The target was a UspA domain-containing protein from Sphingomonadales.

Target sequence: MFTSLLLPIKLNELDAWTDAFAAGCRLARDHDARLTLATIIPHWVTDRDADYSWEAKKWFERRATAGLEALRSRTSCERCDTLVHWGSVPGSFLDMAEEVEADLIVMPARKPGIGDYLRTQAALRLAARVSCSVLLVRDGMAVPSEREPCEPMLNRTS

Starting minibinder: GSATAEIEIDKKKNQLLVTVRYPSGKEIILILKDLKKPEFSFVLPDGEIVKGKSPEEFARRIREAAKQQ

Modelled complex:
């Protein structure tokens, strides 16, 4: 039985996370597990040319936290935490999994088409690097929702 | 239709690979680490709990459970 689930969410690709997020929330409930919603901010967003100010780092952290909290508000899981991690793939996945003692990482398998094979291989390579179990969720070829206003951050910029 | 499951037990990598494909086209891929556990358990998307005391028993029961969906 799983006890700690980690969802390493890409906040700029939330449409790819629809099924994986739902699956993670369901599994956390069914396993009576802790659910951690996490995101990775790469160091390079602040490391180029200019000495990006401390304010820029705070800005990236606040935006990431806000995005994760918006997702947290949509889950019915009572034991749900958020985590913002500075780093890079795959090292940040290892560090986060260790930090929250995750025994399952849940993430989407990218699709569709021929690029799907290559993205599945990248996800499998990540799974080989982590010591915990991994669940990849690939949504079916569902009818594209016609810009359904789905959470959290579509066009709700205020 | 019902779901189908493909299972690969890789004792060399100490892992179990389970692929479940649903009639909707949805697919899950579960990579379970550590085959030496005394018990394997997972909850399928329909809420059904699958358990086994070995990778082989667990794999068989997942295949059976997938047919019930």
């Amino acid at each position: 039985m799983f006890t700690s689930l980690l969802l390493p969410i890409k906040l700029n690709e939330l449409d790819a996370w629809t099924d994986a997020f739902a699956a993670g929330c369901r599994l956390a409930r069914d396993h009576d597990a802790r659910l951690t919603l996490a995101t990775i901010i790469p160091h390079w967003v602040t490391d180029r040319d200019a000495d990006y100010s401390w304010e820029a780092k705070k800005w990236f952290e606040r935006r990431a936290t806000a995005g994760l909290e918006a997702l947290r508000s949509r889950t019915s899981c009572e034991r749900c935490d958020t985590l913002v991690h500075w780093g890079s793939v795959p090292g940040s996945f290892l560090d986060m999994a260790e930090e929250v003692e995750a025994d399952l990482i849940v993430m989407p398998a990218r699709k569709p088409g021929i690029g799907d094979y290559l993205r599945t291989q990248a996800a499998l390579r990540l799974a080989a690097r982590v010591s915990c179990s991994v669940l990849l969720v690939r949504d079916g070829m569902a009818v594209p929702s016609e810009r359904e206003p789905c959470e959290p951050m579509l066009n709700r910029t205020s | 239709g019902s779901a189908t499951a493909e299972i690969e037990i890789d004792k060399k990598k100490n892992q179990l690979l389970v692929t479940v494909r649903y009639p909707s086209g949805k697919e899950i891929i579960l990579i379970l680490k550590d085959l030496k556990k005394p018990e394997f358990s997972f909850v399928l998307p329909d809420g059904e709990i699958v358990k086994g005391k070995s990778p082989e028993e667990f794999a068989r029961r997942i295949r059976e459970a997938a047919k019930q969906q």

All structures were predicted, and each mutation's effect on binding was computed from those models rather than measured.

## Variant 1: p.Leu44Met

With p.Leu44Met, predicted affinity was lower than for the starting design, the first template. Leu44, in the binder's fourth strand, had grazed target Arg26, whereas methionine made no lasting contact. So small a loss did not clearly explain the result.

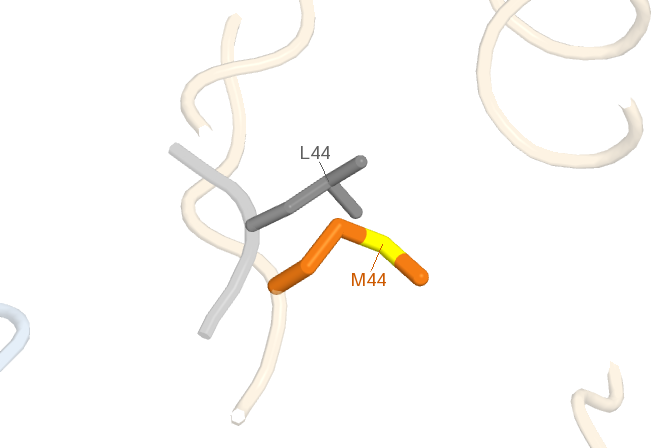
Close-up of p.Leu44Met, with the old side chain gray and the new one orange; target residues, otherwise blue, are too distant to appear. Each close-up shows one of several predicted models, with close polar atoms joined by dashes; the text follows the consensus of the predictions, so the two can differ.

## Variant 2: p.Lys26Gln

The p.Lys26Gln variant ranked lower. Lys26, in the binder's third strand, had lain loosely against target Asp19 and the Arg138–Gly140 stretch. Glutamine hydrogen-bonded to Asp19, but that evidently did not make up for losing lysine.

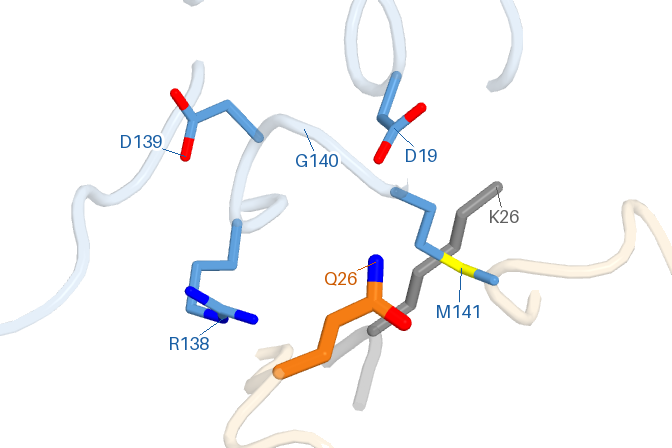
p.Lys26Gln beside target Asp19 and Arg138–Met141.

## Variant 3: p.Leu30Ile

The modelled interface deteriorated sharply with p.Leu30Ile. Binder Leu30 had rested against Leu135 on a target strand, while isoleucine only brushed Val134 and Leu135. Branching closer to the backbone probably spoiled this hydrophobic fit.

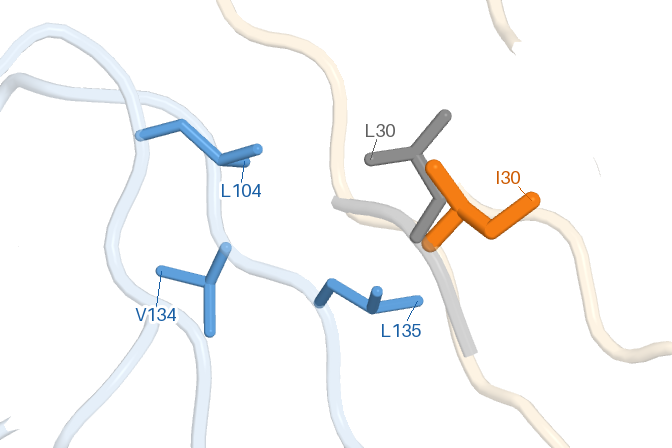
p.Leu30Ile with target Leu104, Val134 and Leu135.

## Variant 4: p.Ile31Leu

The mutation p.Ile31Leu was computed to be unfavorable. Leucine kept the binder's backbone hydrogen bond to target Val134 and added contact with Ala127, so the contacts did not explain the decline. Its weaker preference for strands may have contributed.

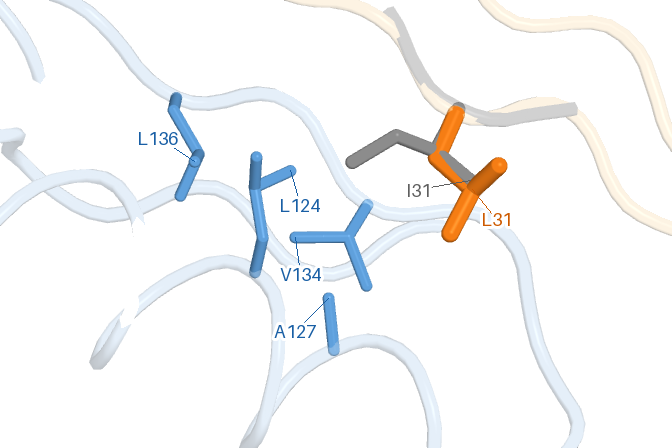
p.Ile31Leu among target Leu124, Ala127, Val134 and Leu136.

## Variant 5: p.Lys26Phe

Predicted affinity was essentially unchanged by p.Lys26Phe, and the template stayed. The ring lay against target Asp19 and Val137, replacing lysine's loose contacts. A positive charge thus seemed dispensable here, perhaps because aromatic packing compensated.

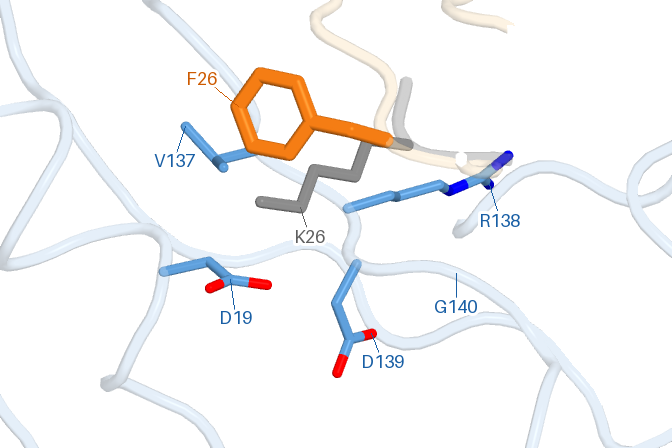
p.Lys26Phe near target Asp19 and Val137–Gly140.

## Variant 6: p.Lys33His

The p.Lys33His variant ranked far lower. Binder Lys33 had hydrogen-bonded to the backbone of target Ala127 and Val130, leaned on Cys132, and bonded through its own backbone to Ser133. With histidine, the complex could not be placed reliably. A short ring probably could not mimic lysine's long reach to backbone carbonyls.

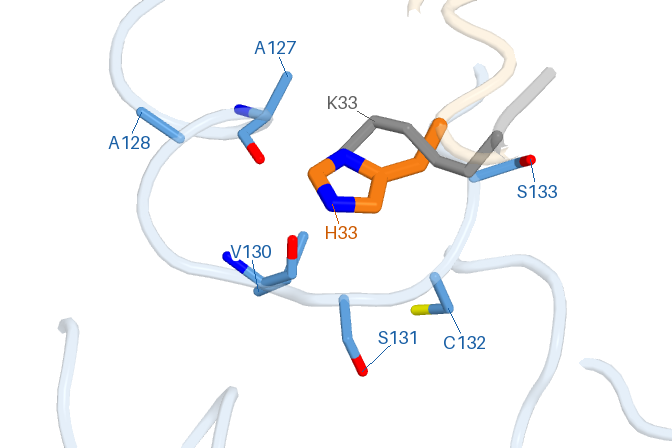
p.Lys33His beside target Ala127, Ala128 and Val130–Ser133.

## Variant 7: p.Gln69His

With p.Gln69His, the modelled interface improved, and this variant became the template. Neither residue at the binder's C-terminus held a contact with the target. Elsewhere, binder Ser24 gained a backbone hydrogen bond with target Met141, while binder Arg21 approached the like-charged target Arg138. Any benefit was apparently indirect.

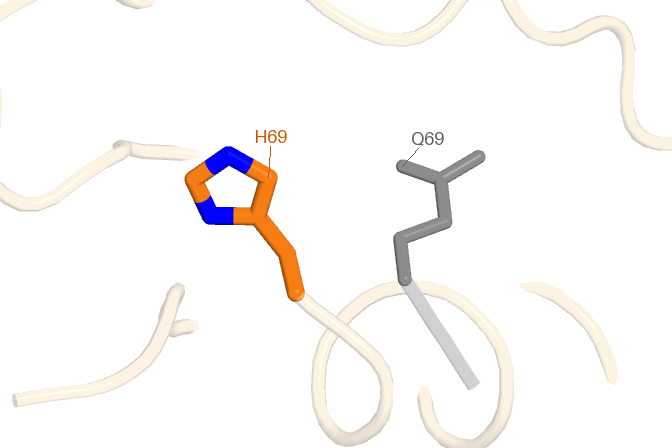
p.Gln69His, with no target residue close enough to draw.

## Variant 8: p.Asp46Asn

Predicted affinity was lower with p.Asp46Asn. This binder loop position had no stable target contact in either form. Binder Ser24 lost its bond to target Met141 and binder Ile28 left target Leu135, but hydrophobic contacts formed elsewhere, leaving the cause unclear.

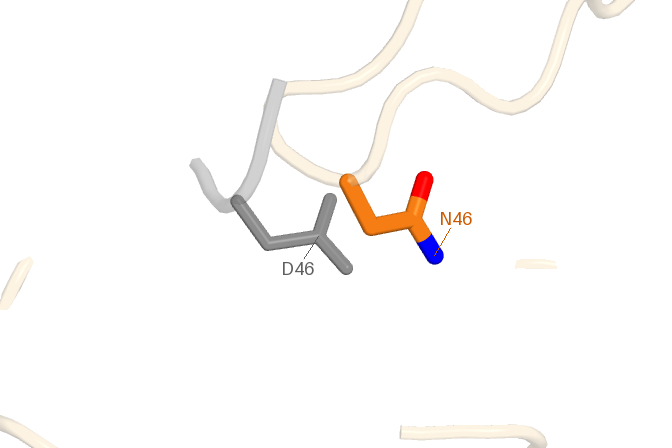
p.Asp46Asn, with no target residue within drawing range.

## Variant 9: p.Val43Lys

The mutation p.Val43Lys was computed to be unfavorable. Val43, in the binder's fourth strand, had contacted Leu27 on a target helix. Lysine instead formed a salt bridge with target Asp30, the binder shifted, and its Ser41 lost a hydrogen bond to target His31. The charge pair seemed a poor trade for hydrophobic contact.

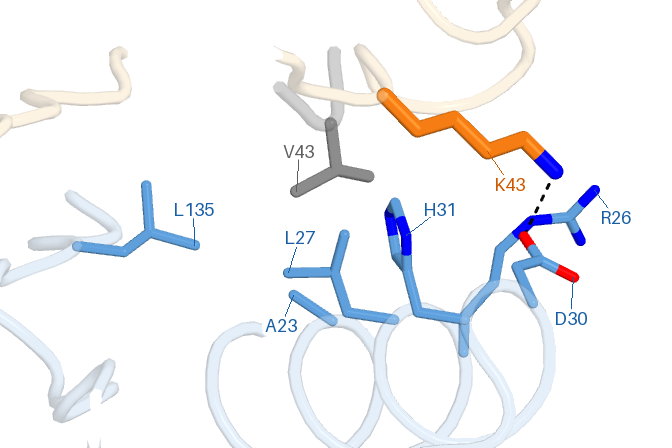
p.Val43Lys with target Ala23, Arg26, Leu27, Asp30, His31 and Leu135.

## Variant 10: p.Phe40Trp

For p.Phe40Trp, predicted affinity was much lower. Neither ring engaged the target steadily, but the hydrogen bonds from binder Ser41 to target His31 and binder Ser24 to target Met141 disappeared, despite new packing elsewhere. The bulkier tryptophan may have disturbed the binder's own fold.

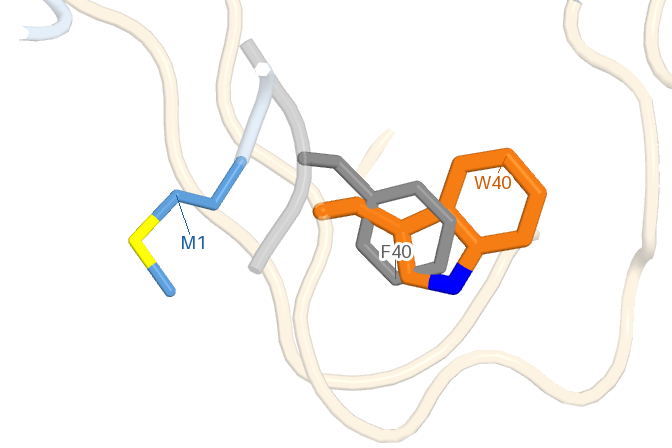
p.Phe40Trp near target Met1.

## Variant 11: p.Gly25Ser

The p.Gly25Ser variant ranked below the template. Binder Gly25 had skimmed target Arg138–Gly140, and serine gained packing and a backbone hydrogen bond with Gly140. However, binder Ser24 lost target Met141 and binder Ile28 lost target Val137. Glycine's conformational freedom may have suited this end of the strand.

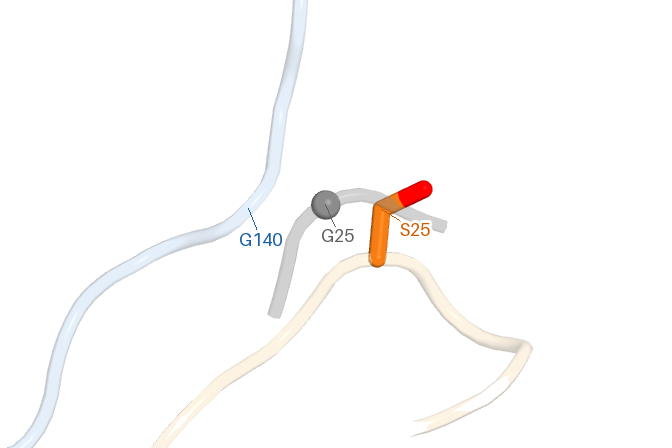
p.Gly25Ser next to target Gly140.

## Variant 12: p.Val43Ile

Predicted affinity was higher with p.Val43Ile, which joined His69 in the new template. Where valine had contacted target Leu27, isoleucine also reached Ala23, Arg26 and Leu135. The extra carbon appeared to fill a largely hydrophobic patch between the target's helix and strand. The gain came despite losses elsewhere, including the bond from binder Ser24 to target Met141.

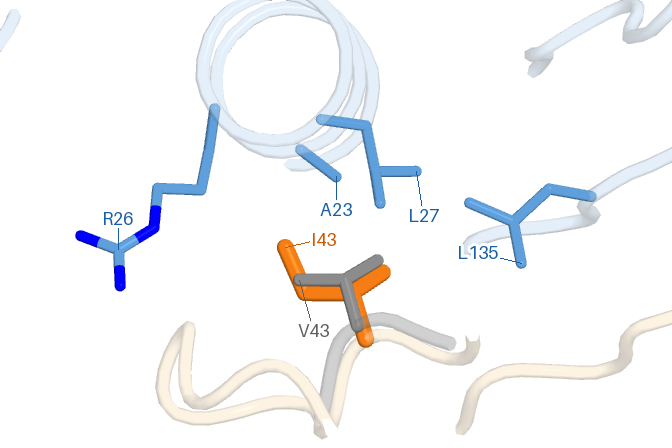
p.Val43Ile against target Ala23, Arg26, Leu27 and Leu135.

## Variant 13: p.Ile31Tyr

The p.Ile31Tyr variant ranked level with the template and was not adopted. Like isoleucine in this template, tyrosine contacted target Ala127 and kept the backbone bond to Val134. There was evidently room for a ring, and tyrosine, like isoleucine, favors strands more than leucine does.

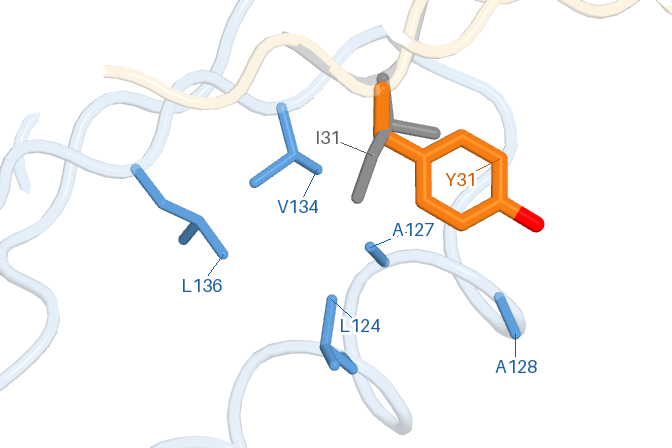
p.Ile31Tyr among target Leu124, Ala127, Ala128, Val134 and Leu136.

## Variant 14: p.Lys33Tyr

The mutation p.Lys33Tyr was computed to be strongly unfavorable. As with histidine, no trustworthy binding arrangement emerged. This reinforced the inference that the target backbone at Ala127 and Val130 suited a slender, flexible amine better than a ring.

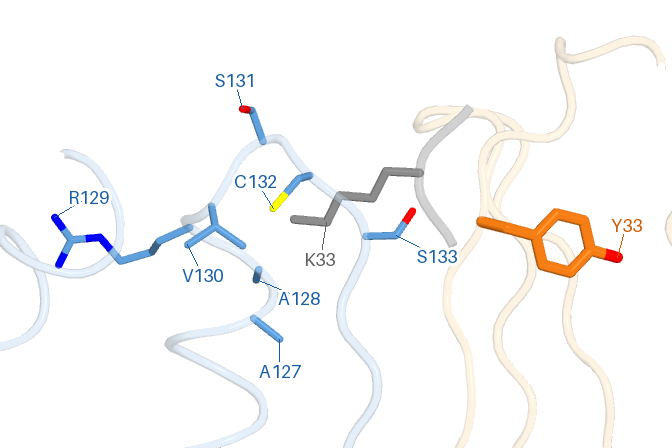
p.Lys33Tyr, overlaid on the template's pose, beside target Ala127–Ser133.

## Variant 15: p.Ile43Gln

With p.Ile43Gln, the modelled interface deteriorated markedly. Glutamine gave up isoleucine's hydrophobic seat and hydrogen-bonded to target Arg26 and Asp30. The binder moved, losing the bonds from its Glu39 to target Met1 and its Ser41 to target His31. As with lysine, new polar contacts apparently could not replace nonpolar packing.

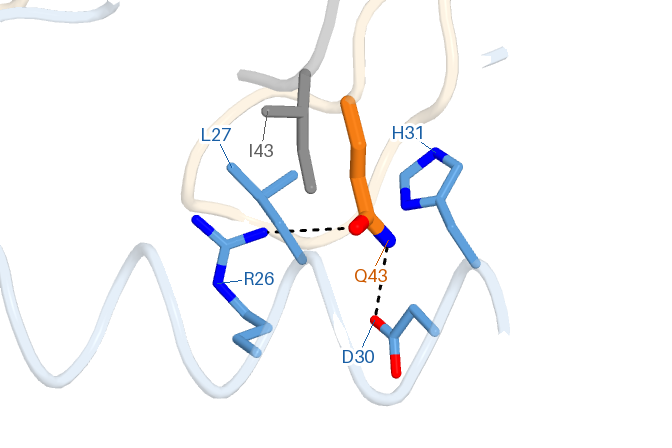
p.Ile43Gln, with the old binder overlaid on the new pose, near target Arg26, Leu27, Asp30 and His31.

## Variant 16: p.Leu32Val

Predicted affinity was far lower with p.Leu32Val, and the binder's placement became uncertain. In the template, Leu32 had only grazed target Ser133, too little contact to explain this. It may have supported the strand leading into binder Lys33.

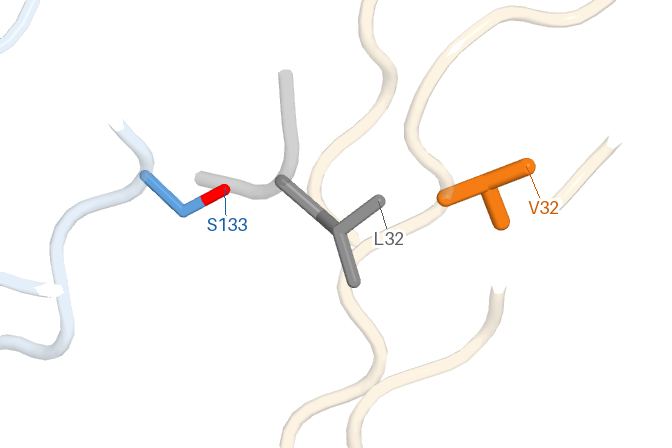
p.Leu32Val, overlaid on the template's pose, near target Ser133.

## Variant 17: p.Ile29Ala

The p.Ile29Ala variant ranked much lower. Alanine kept the backbone hydrogen bond to target Leu136 and even lay against that residue, but the binder shifted and lost contacts with target Met1, Ala23 and His31. Isoleucine's bulk and strand preference may have held the pairing strand in shape.

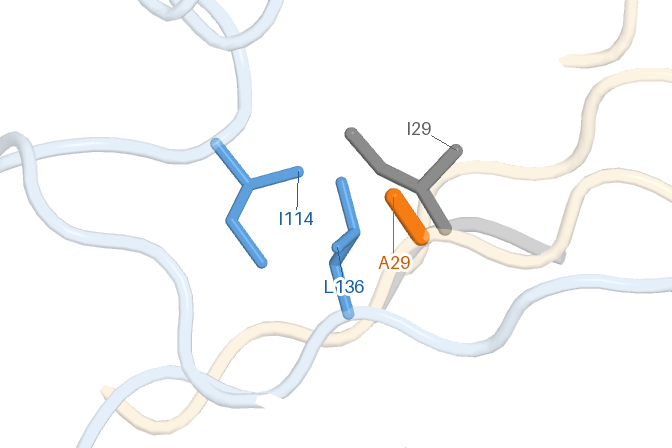
p.Ile29Ala with target Ile114 and Leu136.

## Variant 18: p.Lys26Asp

The mutation p.Lys26Asp was computed to be highly unfavorable. Binder Lys26 had rested on target Gly140. Aspartate hydrogen-bonded to that residue's backbone but sat near target Asp19 and Asp139, and the pose changed. Charge repulsion probably explained why it fared worse than neutral glutamine or phenylalanine had.

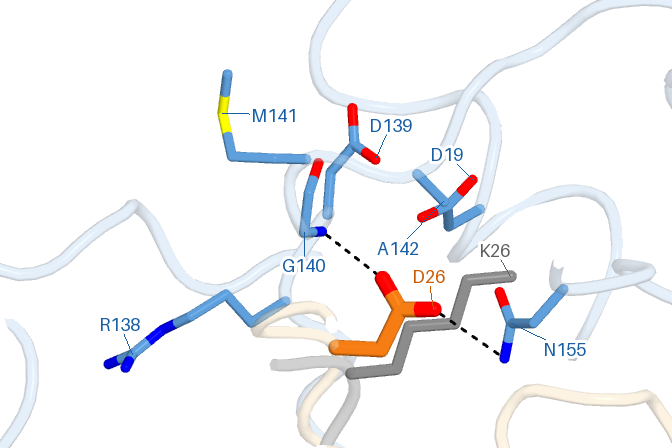
p.Lys26Asp near target Asp19 and Arg138–Ala142.

## Variant 19: p.Leu32Ile

The modelled interface deteriorated greatly with p.Leu32Ile. Isoleucine brushed target Ser133 just as leucine had, yet contacts with target Met1, Ala23 and His31 were lost, while binder Phe42 gained packing. Given the valine result, branching next to the backbone seemed poorly tolerated here.

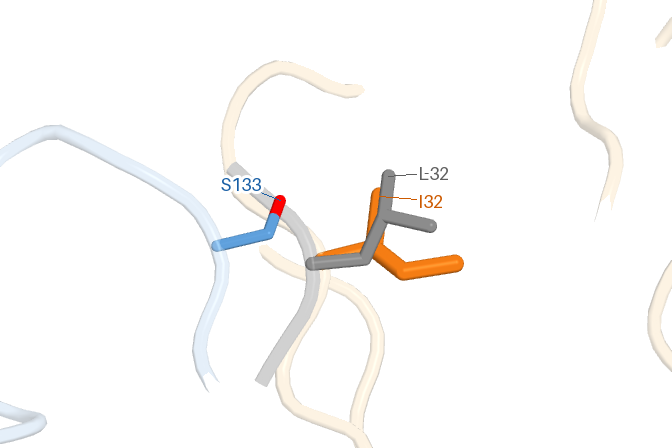
p.Leu32Ile near target Ser133.

## What the predictions favored

The best design was variant 12, carrying p.Val43Ile and p.Gln69His. It ranked far higher than the starting design, and its interface was predicted with confidence.

Final sequence: GSATAEIEIDKKKNQLLVTVRYPSGKEIILILKDLKKPEFSFILPDGEIVKGKSPEEFARRIREAAKQH

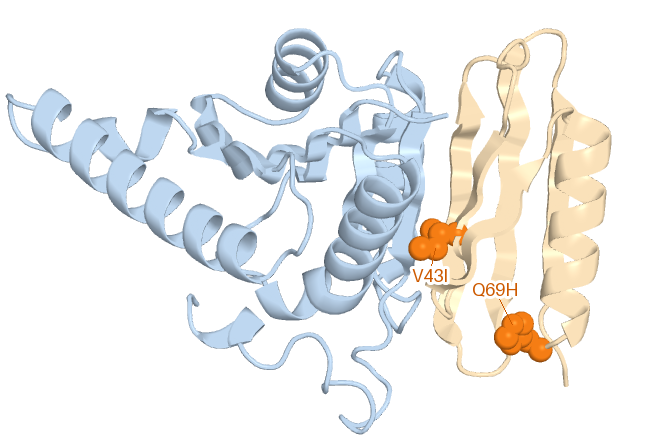
The final complex, with the target pale blue, the binder pale orange, and the mutated Ile43 and His69 side chains as orange spheres.

The predictions favored a binder strand paired with the target's, with binder Glu27, Ile29 and Ile31 making backbone bonds to target Arg138, Leu136 and Val134. Glu27 also formed a salt bridge with Arg138, while binder Ile28 and Leu30 covered target Leu135. Binder position 29 did better with isoleucine than alanine, 30 and 32 preferred leucine, 31 accepted isoleucine or tyrosine, and 33 favored lysine for reaching the target backbone.

Against the target helix, binder position 43 favored a hydrophobic side chain, with isoleucine the best tried. Binder Ser41, Ile49 and Lys51 added contacts with target His31, Leu27 and Asp30, respectively. His69 helped without an evident direct role.

The models argued against polar residues at binder position 43, rings at 33, beta-branching at 30 or 32, tryptophan at 40, and negative charge at 26, where lysine or phenylalanine served. A new hydrogen bond or salt bridge alone was a poor guide to higher predicted affinity.